Q: What is the target?

A: A deazaflavin-dependent oxidoreductase of the nitroreductase family, from Streptomycetaceae. The site is an arginine-rich surface of strands and loops beside a helix.

Q: Here is the target sequence: MPKAPNPERKYRTVTAFQRRLNAVVRRLPGQTLLETTGRVSGLPRRTPVGGRREGDSFWLVSEFGERSQYIRNIRADPRVRVRIRGRWHPGTAHLLPDDDPLARLRRLPRLNSVAVRAMGVGTGLLTVRVELEGQSRRS

And the starting antibody Fv: VH: EVQLQESGPGLVKPSETLSLTCTVSGDSISNSLWNWIRQPPGRALEWMGYINSEGYTTYSLSLRSRITISRDTSKNQYSLRLSSVTAADTAMYYCALTPLLSFKSIYWGQGTTVTVSS VL: DIVLTQSPSSLSASVGDRVTITCRASESDSDSGFSWHHWFQQKPGKAPKLLIYLISKLASGVPSRFSGSGSGTDFTLTISSLQPEDFATYYCQQTRGPLTTFGQGTKLEIK

Predicted complex (target, then binder):
Amino acid sequence: MPKAPNPERKYRTVTAFQRRLNAVVRRLPGQTLLETTGRVSGLPRRTPVGGRREGDSFWLVSEFGERSQYIRNIRADPRVRVRIRGRWHPGTAHLLPDDDPLARLRRLPRLNSVAVRAMGVGTGLLTVRVELEGQSRRS
Amino acid sequence: EVQLQESGPGLVKPSETLSLTCTVSGDSISNSLWNWIRQPPGRALEWMGYINSEGYTTYSLSLRSRITISRDTSKNQYSLRLSSVTAADTAMYYCALTPLLSFKSIYWGQGTTVTVSS
Amino acid sequence: DIVLTQSPSSLSASVGDRVTITCRASESDSDSGFSWHHWFQQKPGKAPKLLIYLISKLASGVPSRFSGSGSGTDFTLTISSLQPEDFATYYCQQTRGPLTTFGQGTKLEIK
């Protein structure tokens, strides 16, 4: 019988790997970056993220949810910027614990959603919507 | 709506600690950055620091060795302590809230003057 | 530390004039997406009021005669047609955690 994965060991192993990968991926010119304010330092922190812009919103699923440093930063200050195809867009991040993150992942780019599912299953996925500044208003 | 009021002694002796409290009334203040900003007479505004909704503080580099900002969410209050004051700390002191869910607004107190003098 | 230098330090103008105030940062972030630039108005005896956030966006309730622009180290505030209520001191601000600073101010007086 295959044993169930140890969630804490998986989290530690995947997080260590992700930190090494993020150092390289952050330099790629087409990579989407999420900039949050460090909740301790007050300085900008930039994290590669997968996701998709839909209208005035940018959608992503955090693979580690509340354990993720950028989610903790958003909770302290939800004002963020997202770099989409080389352009920075300021916005407000909304944490959506009531959204179904697996359903959300099916609507995101396949490579990113497969990577998030492989890394995040059993660790508490969390949907994030960034409301981009400049959204049209309707009366 | 949201109202802020600074309170505390208007006169502080040199080398002592300046201590102010900001009382916040009205809606939806827990999701804000809670700032202190000062303005010496006839001079520019100086941002001093803030405390965020998680209790983390960020202080200006020039003041970080002397400043403490803390809050009491049960009373909708936050405070400023500035140690070892000199005449250069004489200023109008403002509290200000920066709402975290909007870029468009900042709420300011009316300000209170603190004079550092023997 | 980042120093914000405003120019001019003061000016006189008449109702109806177009006015431009500049703000220059002593350094630019090597990644320009990192700094946040704002403008404030302050009338004598009053707390400052946010006018422009994120370089060019109007704060709540601010009339459209105010506009902001800039990039890198150079930012401007423009008032297209001065009104009597616009005579005040104007401050630029750059927010960057512990490096958050205000400019020295520009006093706009009636001629």
């Amino acid at each position: 019988m295959p044993k169930a994965p140890n969630p804490e060991r998986k989290y530690r192993t995947v997080t260590a790997f992700q930190r090494r990968l993020n150092a390289v991926v952050r330099r790629l010119p087409g990579q989407t970056l999420l900039e949050t304010t460090g909740r301790v330092s007050g300085l900008p922190r930039r994290t590669p993220v997968g996701g998709r812009r839909e209208g005035d919103s940018f959608w992503l699923v955090s693979e580690f949810g509340e354990r993720s440093q950028y989610i903790r930063n958003i909770r302290a200050d939800p004002r963020v910027r997202v770099r989409i195809r080389g352009r920075w867009h300021p916005g407000t991040a909304h944490l959506l614990p009531d959204d179904d993150p697996l359903a959300r992942l099916r609507r995101l780019p396949r490579l990113n959603s497969v990577a998030v599912r492989a890394m995040g299953v059993g660790t508490g996925l969390l949907t994030v919507r960034v409301e981009l500044e400049g959204q049209s208003r309707r009366s | 709506e949201v109202q802020l009021q600074e309170s505390g002694p208007g006169l502080v002796k040199p080398s002592e600690t300046l201590s102010l409290t900001c009382t916040v009334s009205g809606d939806s203040i827990s999701n804000s950055l809670w700032n202190w900003i000062r303005q010496p007479p006839g001079r520019a505004l100086e941002w001093m620091g803030y405390i965020n909704s998680e209790g983390y503080t960020t202080y200006s580099l020039s003041l970080r060795s002397r400043i403490t900002i803390s809050r009491d969410t049960s009373k909708n209050q936050y405070s400023l302590r500035l140690s070892s004051v000199t005449a250069a700390d004489t200023a109008m002191y403002y509290c200000a809230l920066t709402p975290l869910l909007s870029f468009k607004s900042i709420y300011w107190g009316q300000g209170t003057t603190v004079t550092v003098s023997s | 530390d980042i120093v914000l230098t405003q120019s001019p330090s003061s000016l006189s103008a008449s109702v109806g004039d177009r006015v431009t105030i500049t703000c220059r940062a002593s350094e630019s972030d090597s990644d320009s997406g990192f700094s946040w630039h704002h403008w404030f108005q302050q009338k004598p005896g009053k707390a400052p009021k946010l006018l422009i956030y994120l370089i060019s966006k109007l704060a709540s309730g601010v009339p459209s005669r105010f506009s902001g622009s800039g990039s890198g180290t150079d930012f401007t505030l423009t008032i297209s047609s001065l009104q009597p209520e616009d005579f005040a001191t104007y401050y630029c601000q750059q927010t960057r955690g512990p490096l958050t600073t205000f400019g020295q101010g520009t006093k706009l007086e009636i001629k």

How should I read what follows?

A: Every structure and outcome here is predicted, and none rests on a binding measurement. Numbering runs sequentially along each chain. Binder residues are marked VH or VL, and the others belong to the target.

Q: The first mutant pairs VH T98I in CDR-H3 with VL P98L in CDR-L3. The old residues graze Arg79 and Ser41, respectively. Give me a call: keep, cut, or indifferent?

A: Cut; predicted binding worsens sharply, and no reliable pose emerges. Such faint original contacts do not explain the loss.

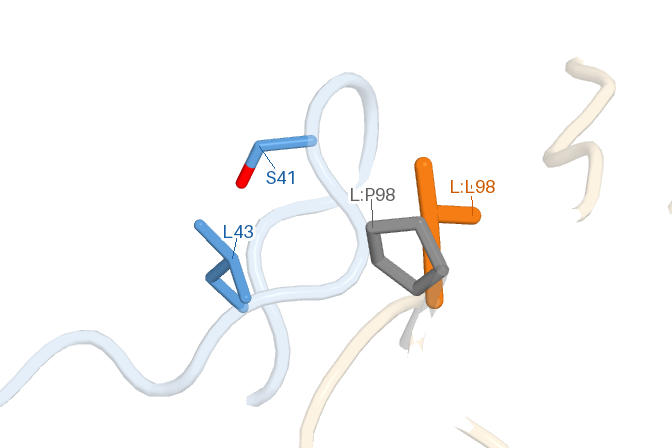
VL P98L near Ser41 and Leu43, with the old side chain gray, the new one orange and target residues blue. These views use one predicted model apiece and draw its polar contacts as dashes; some don't hold up in repeat predictions, and the text doesn't count them.

Q: VH Phe103, in CDR-H3, packs against Arg79, Gly91 and Glu133. What's the binding outcome of VH F103I?

A: A large predicted reduction, with no dependable pose. In this setting, the smaller, branched isoleucine may fail to replace the ring's packing.

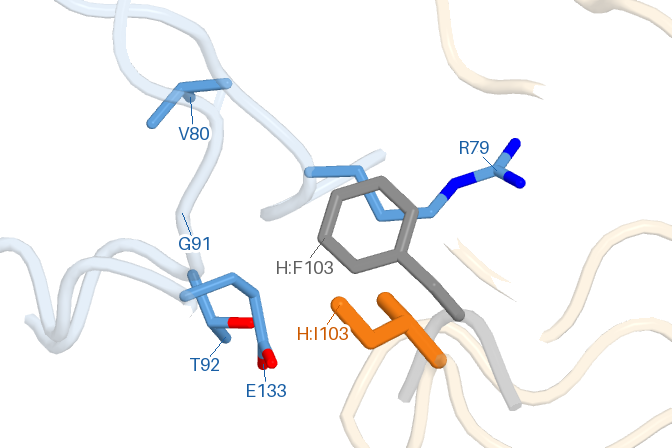
VH F103I beside Arg79, Gly91 and Glu133.

Q: VH F103Y keeps that ring, and comes with VL F34R in CDR-L1, where the backbone hydrogen-bonds to Arg81. Does the pair do anything to binding at all?

A: Yes, it is predicted to weaken it greatly, leaving the pose uncertain. An arginine near Arg81 could be repelled, though the added hydroxyl may also matter.

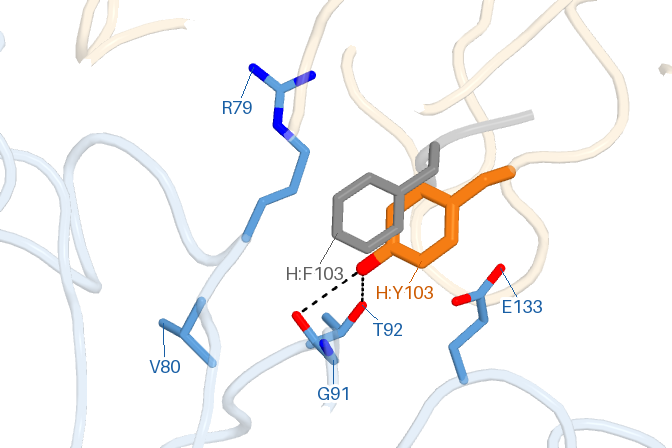
VH F103Y among Arg79, Gly91 and Glu133.

Q: In CDR-H3, VH Leu100 rests on Pro78 and VH Leu101 brushes Thr92. Verdict on VH L100M with VH L101P?

A: Detrimental, as modelled, and no convincing pose forms. Proline may distort the loop, or methionine may fit Pro78 less well.

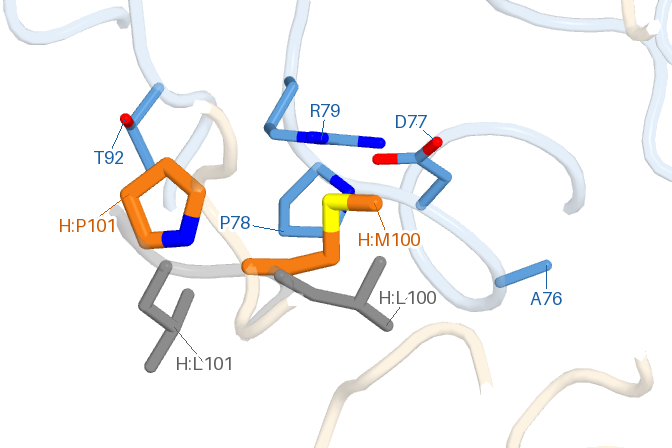
VH L100M and L101P with Pro78, Arg79 and Thr92.

Q: VH L100N changes the same Pro78 contact, alongside VL G33F, whose CDR-L1 glycine skims Arg46, Arg81 and Trp88. Is this a stronger binder than the working design, or a weaker one?

A: A much weaker one by prediction, without a trustworthy pose. Polar asparagine probably suits the proline ring poorly, and phenylalanine may crowd CDR-L1.

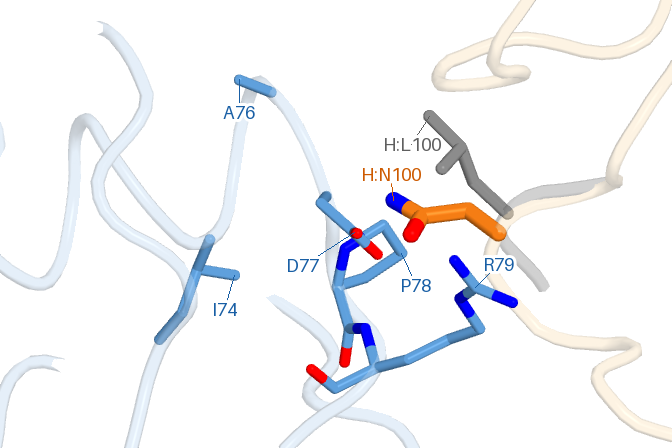
VH L100N near Asp77, Pro78 and Arg79.

Q: VH L100P again replaces the leucine on Pro78, while VL D31L removes a CDR-L1 salt bridge to Arg46. Summarise the consequence for binding.

A: Reduced binding is predicted, and the pose is unresolved. Losing the charge pair or constraining CDR-H3 could each account for it.

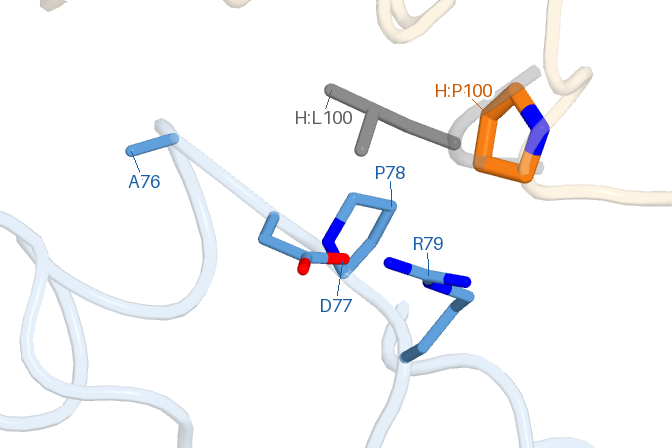
VH L100P next to Asp77, Pro78 and Arg79.

Q: VH Glu54, in CDR-H2, only just reaches Arg75. Your call on VH E54L: keep, cut, or indifferent?

A: Keep; predicted binding improves, and this becomes the working design. The leucine packs against Ala76 in the helix. That small nonpolar surface seems to favor a hydrophobic partner over a charge, despite the nearby arginine.

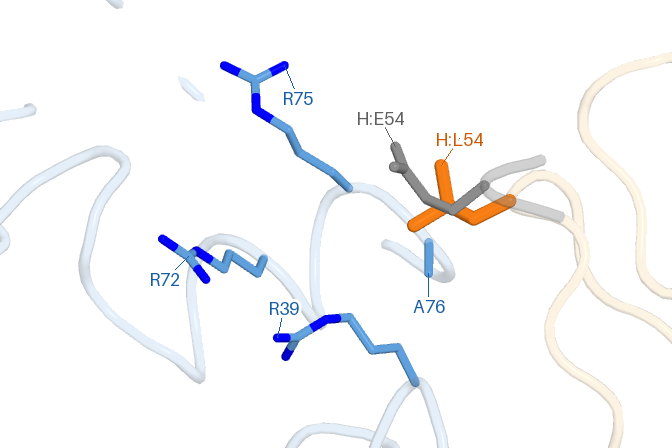
VH E54L beside Arg75 and Ala76.

Q: VH Tyr56, also in CDR-H2, now lies against Arg39 and Val40, and VL Ser30 in CDR-L1 grazes Arg81 and Trp88. What's the outcome of VH Y56S with VL S30T?

A: A large reduction in predicted binding, with no credible pose. Serine cannot cover that target loop as a ring does, which is the likelier cause, though neither mutation is tested alone.

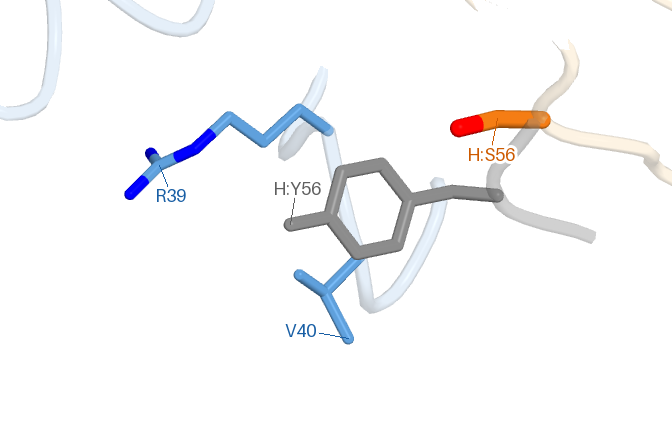
VH Y56S by Arg39 and Val40.

Q: VL Ser35, in CDR-L1, has marginal contact with Arg81, and VL Pro98 now sits against Gly42 and Leu43. Does VL S35D with VL P98T do anything to binding?

A: Yes, it strengthens it in the prediction, and both are carried forward. The aspartate forms a salt bridge with Arg81 and a hydrogen bond to Ser136. The threonine packs on Gly42 and hydrogen-bonds to its backbone through both main chain and side chain. Proline has neither an amide hydrogen nor a hydroxyl to offer, so both mutations plausibly help.

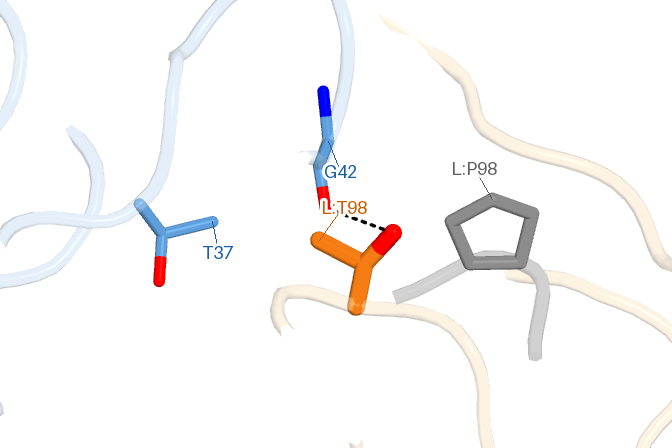
VL P98T with Thr37 and Gly42.

Q: VH T58S alters a CDR-H2 residue that brushes Gly42. With it comes VH F103I again, where the ring still meets Arg79, Gly91 and Glu133. Verdict?

A: Beneficial, as predicted, and both join the working design. The serine makes no lasting contact, and the isoleucine holds Arg79 and Glu133 but not Gly91. VH Leu100 gains packing on Arg79 and VL Asp35 on Pro90, while VH Tyr56 loses Val40.

Isoleucine alone fared badly earlier, so its effect seems to depend on context. Either VH T58S or the mutations kept in between could make the difference.

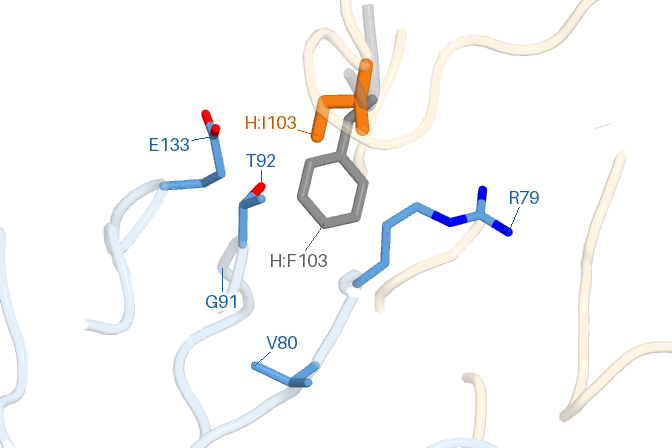
VH F103I with Arg79, Gly91 and Glu133.

Q: VL Asp31 now hydrogen-bonds through its backbone to Arg46 and Arg81. VL Gly97, in CDR-L3, lightly touches Thr37 and Gly42 through Pro44. Is VL D31Q with VL G97V a stronger binder or a weaker one?

A: A far weaker one, computationally, with no settled pose. Glutamine removes a negative charge among arginines, and valine may not fit where glycine does.

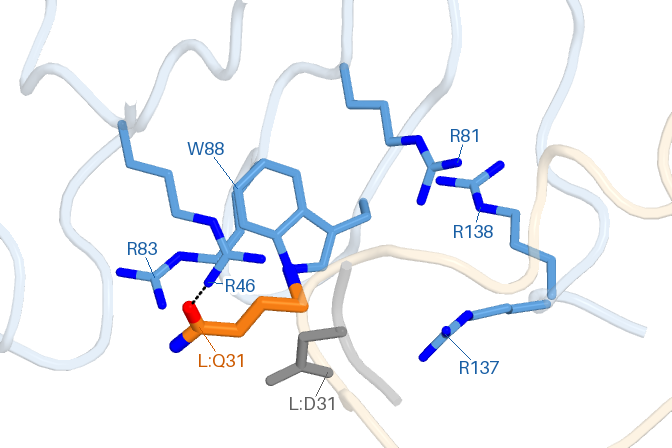
VL D31Q near Arg46, Arg81 and Trp88.

Q: VH Leu100 now covers Asp77, Pro78 and Arg79, and VL Trp36 in CDR-L1 spans Arg79, Val80, Arg81 and Pro90. Summarise the consequence of VH L100I with VL W36F.

A: Greatly reduced binding is expected, and no firm pose is found. Both are conservative swaps, but phenylalanine offers less surface and isoleucine branches closer to the backbone, so either could spoil a close fit.

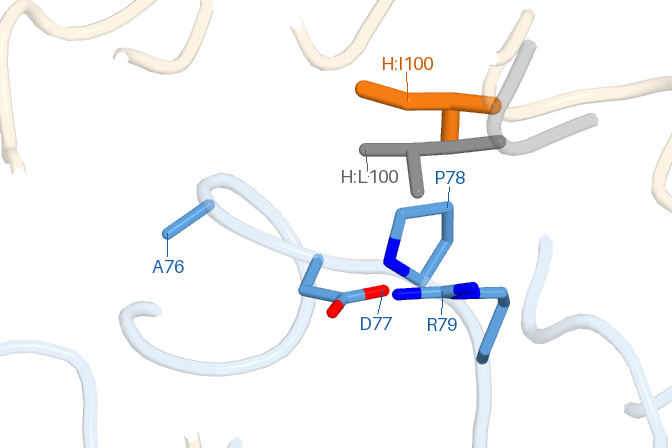
VH L100I against Asp77, Pro78 and Arg79.

Q: VL D31E lengthens the residue bonded to Arg46 and Arg81. VL D35S reverts the one that packs on Arg81 and Pro90 and forms a salt bridge with Arg81. Keep, cut, or indifferent?

A: Cut; predicted binding worsens steeply. The glutamate finds no steady partner, and the serine merely grazes Arg81. VL Phe34 picks up packing on Arg81, but VL Trp36 loses it, VL Lys57 loses its hydrogen bond to Glu133, and VL Arg96 leaves Pro44. The two aspartates may help position the wider interface, and retaining the charge at VL 31 does not rescue this pair.

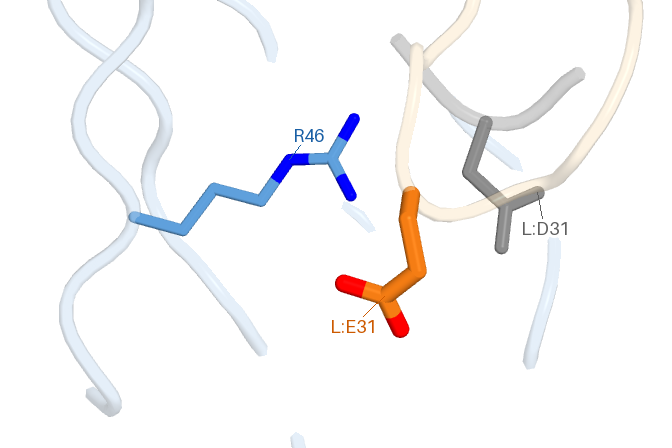
VL D31E beside Arg46.

Q: VH Leu54 now packs against both Arg75 and Ala76. What's the outcome of VH L54F combined with VL D31Q, again at the residue bonded to Arg46 and Arg81?

A: A large predicted reduction, with the pose in doubt. VL D31Q has now appeared in two poor mutants, so the phenylalanine is not necessarily to blame.

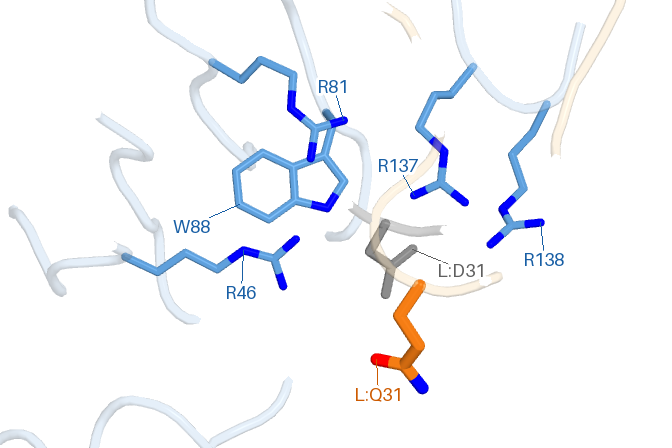
VL D31Q among Arg46, Arg81 and Arg137.

Q: VH Thr98 still only brushes Arg79, while VH Ile103 packs on Arg79 and Glu133. Does VH T98K with VH I103L do anything to binding?

A: Yes, it strengthens predicted binding, and the working design takes both. The lysine scarcely meets Arg79, the leucine keeps the same two partners, and VL Ser32 gains packing on Pro44. Leucine may sit more comfortably there, but the contacts do not clearly explain the gain.

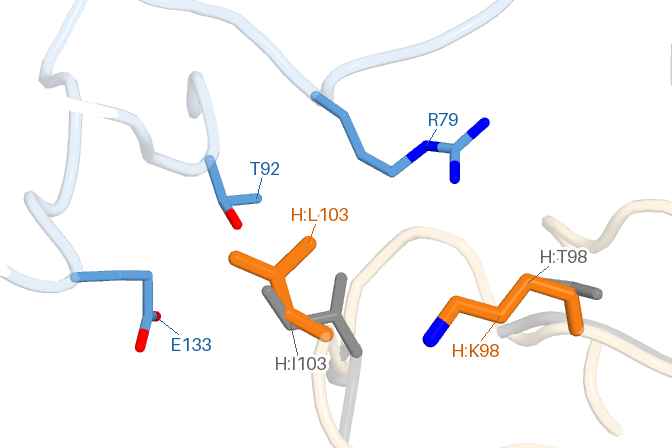
VH I103L and T98K with Arg79, Thr92 and Glu133.

Q: VH L54S shrinks the leucine on Arg75 and Ala76, and VL D29E changes a CDR-L1 residue with no steady target contact. Verdict?

A: Detrimental, according to the prediction. The serine only skims those two residues, and the glutamate still has no partner. Lost packing on the helix is the probable cause, consistent with leucine's earlier advantage over glutamate.

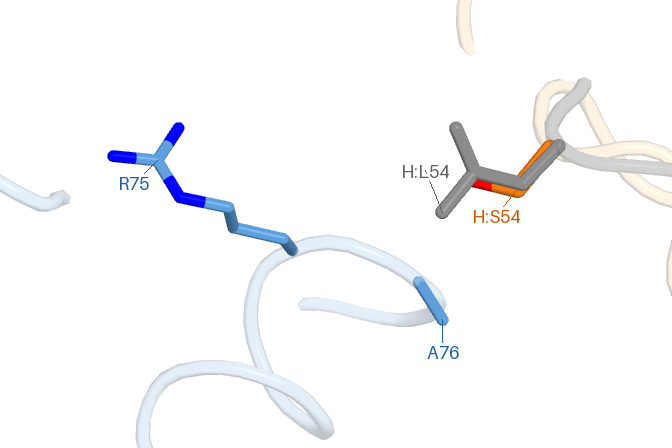
VH L54S next to Arg75 and Ala76.

Q: Which design is best overall?

A: The one carrying VH E54L, T58S, T98K and F103L with VL S35D and P98T. It is predicted to bind far better than the start, and its interface is modelled with confidence.

Its sequence is: VH: EVQLQESGPGLVKPSETLSLTCTVSGDSISNSLWNWIRQPPGRALEWMGYINSLGYTSYSLSLRSRITISRDTSKNQYSLRLSSVTAADTAMYYCALKPLLSLKSIYWGQGTTVTVSS VL: DIVLTQSPSSLSASVGDRVTITCRASESDSDSGFDWHHWFQQKPGKAPKLLIYLISKLASGVPSRFSGSGSGTDFTLTISSLQPEDFATYYCQQTRGTLTTFGQGTKLEIK

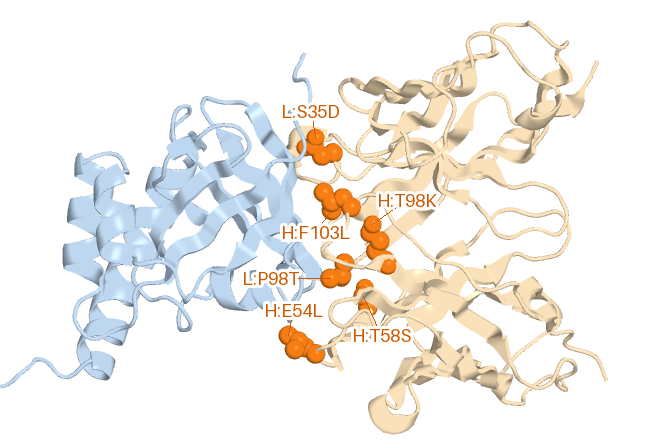
The whole final complex, with the target pale blue, the binder pale orange and side chains that differ from the start as orange spheres.

Q: So what does this target want from a binder?

A: The predictions favor hydrophobic packing from Arg75 through Arg81. Leucines serve at VH 54 on Arg75 and Ala76, at VH 100 and 101 around Pro78, and at VH 103 against Arg79 and Glu133. Large aromatics cover the broader patches, with VH Tyr56 on Arg39 and VL Trp36 across Arg79 to Arg81 and Pro90.

The favored polar anchors are VL Asp35 for Arg81 and Ser136, VL Thr98 for the Gly42 backbone, and VL Lys57 for the Glu133 backbone.

The predictions argue against serine or glutamate at VH 54, smaller side chains at VH 56 or VL 36, and bulk at the VL 33 and 97 glycines. Every mutant replacing VH Leu100 or VL Asp31 also fares worse, although the latter is not among the final design's main contacts. Most of these warnings come from paired mutations, so they are less certain for any single position.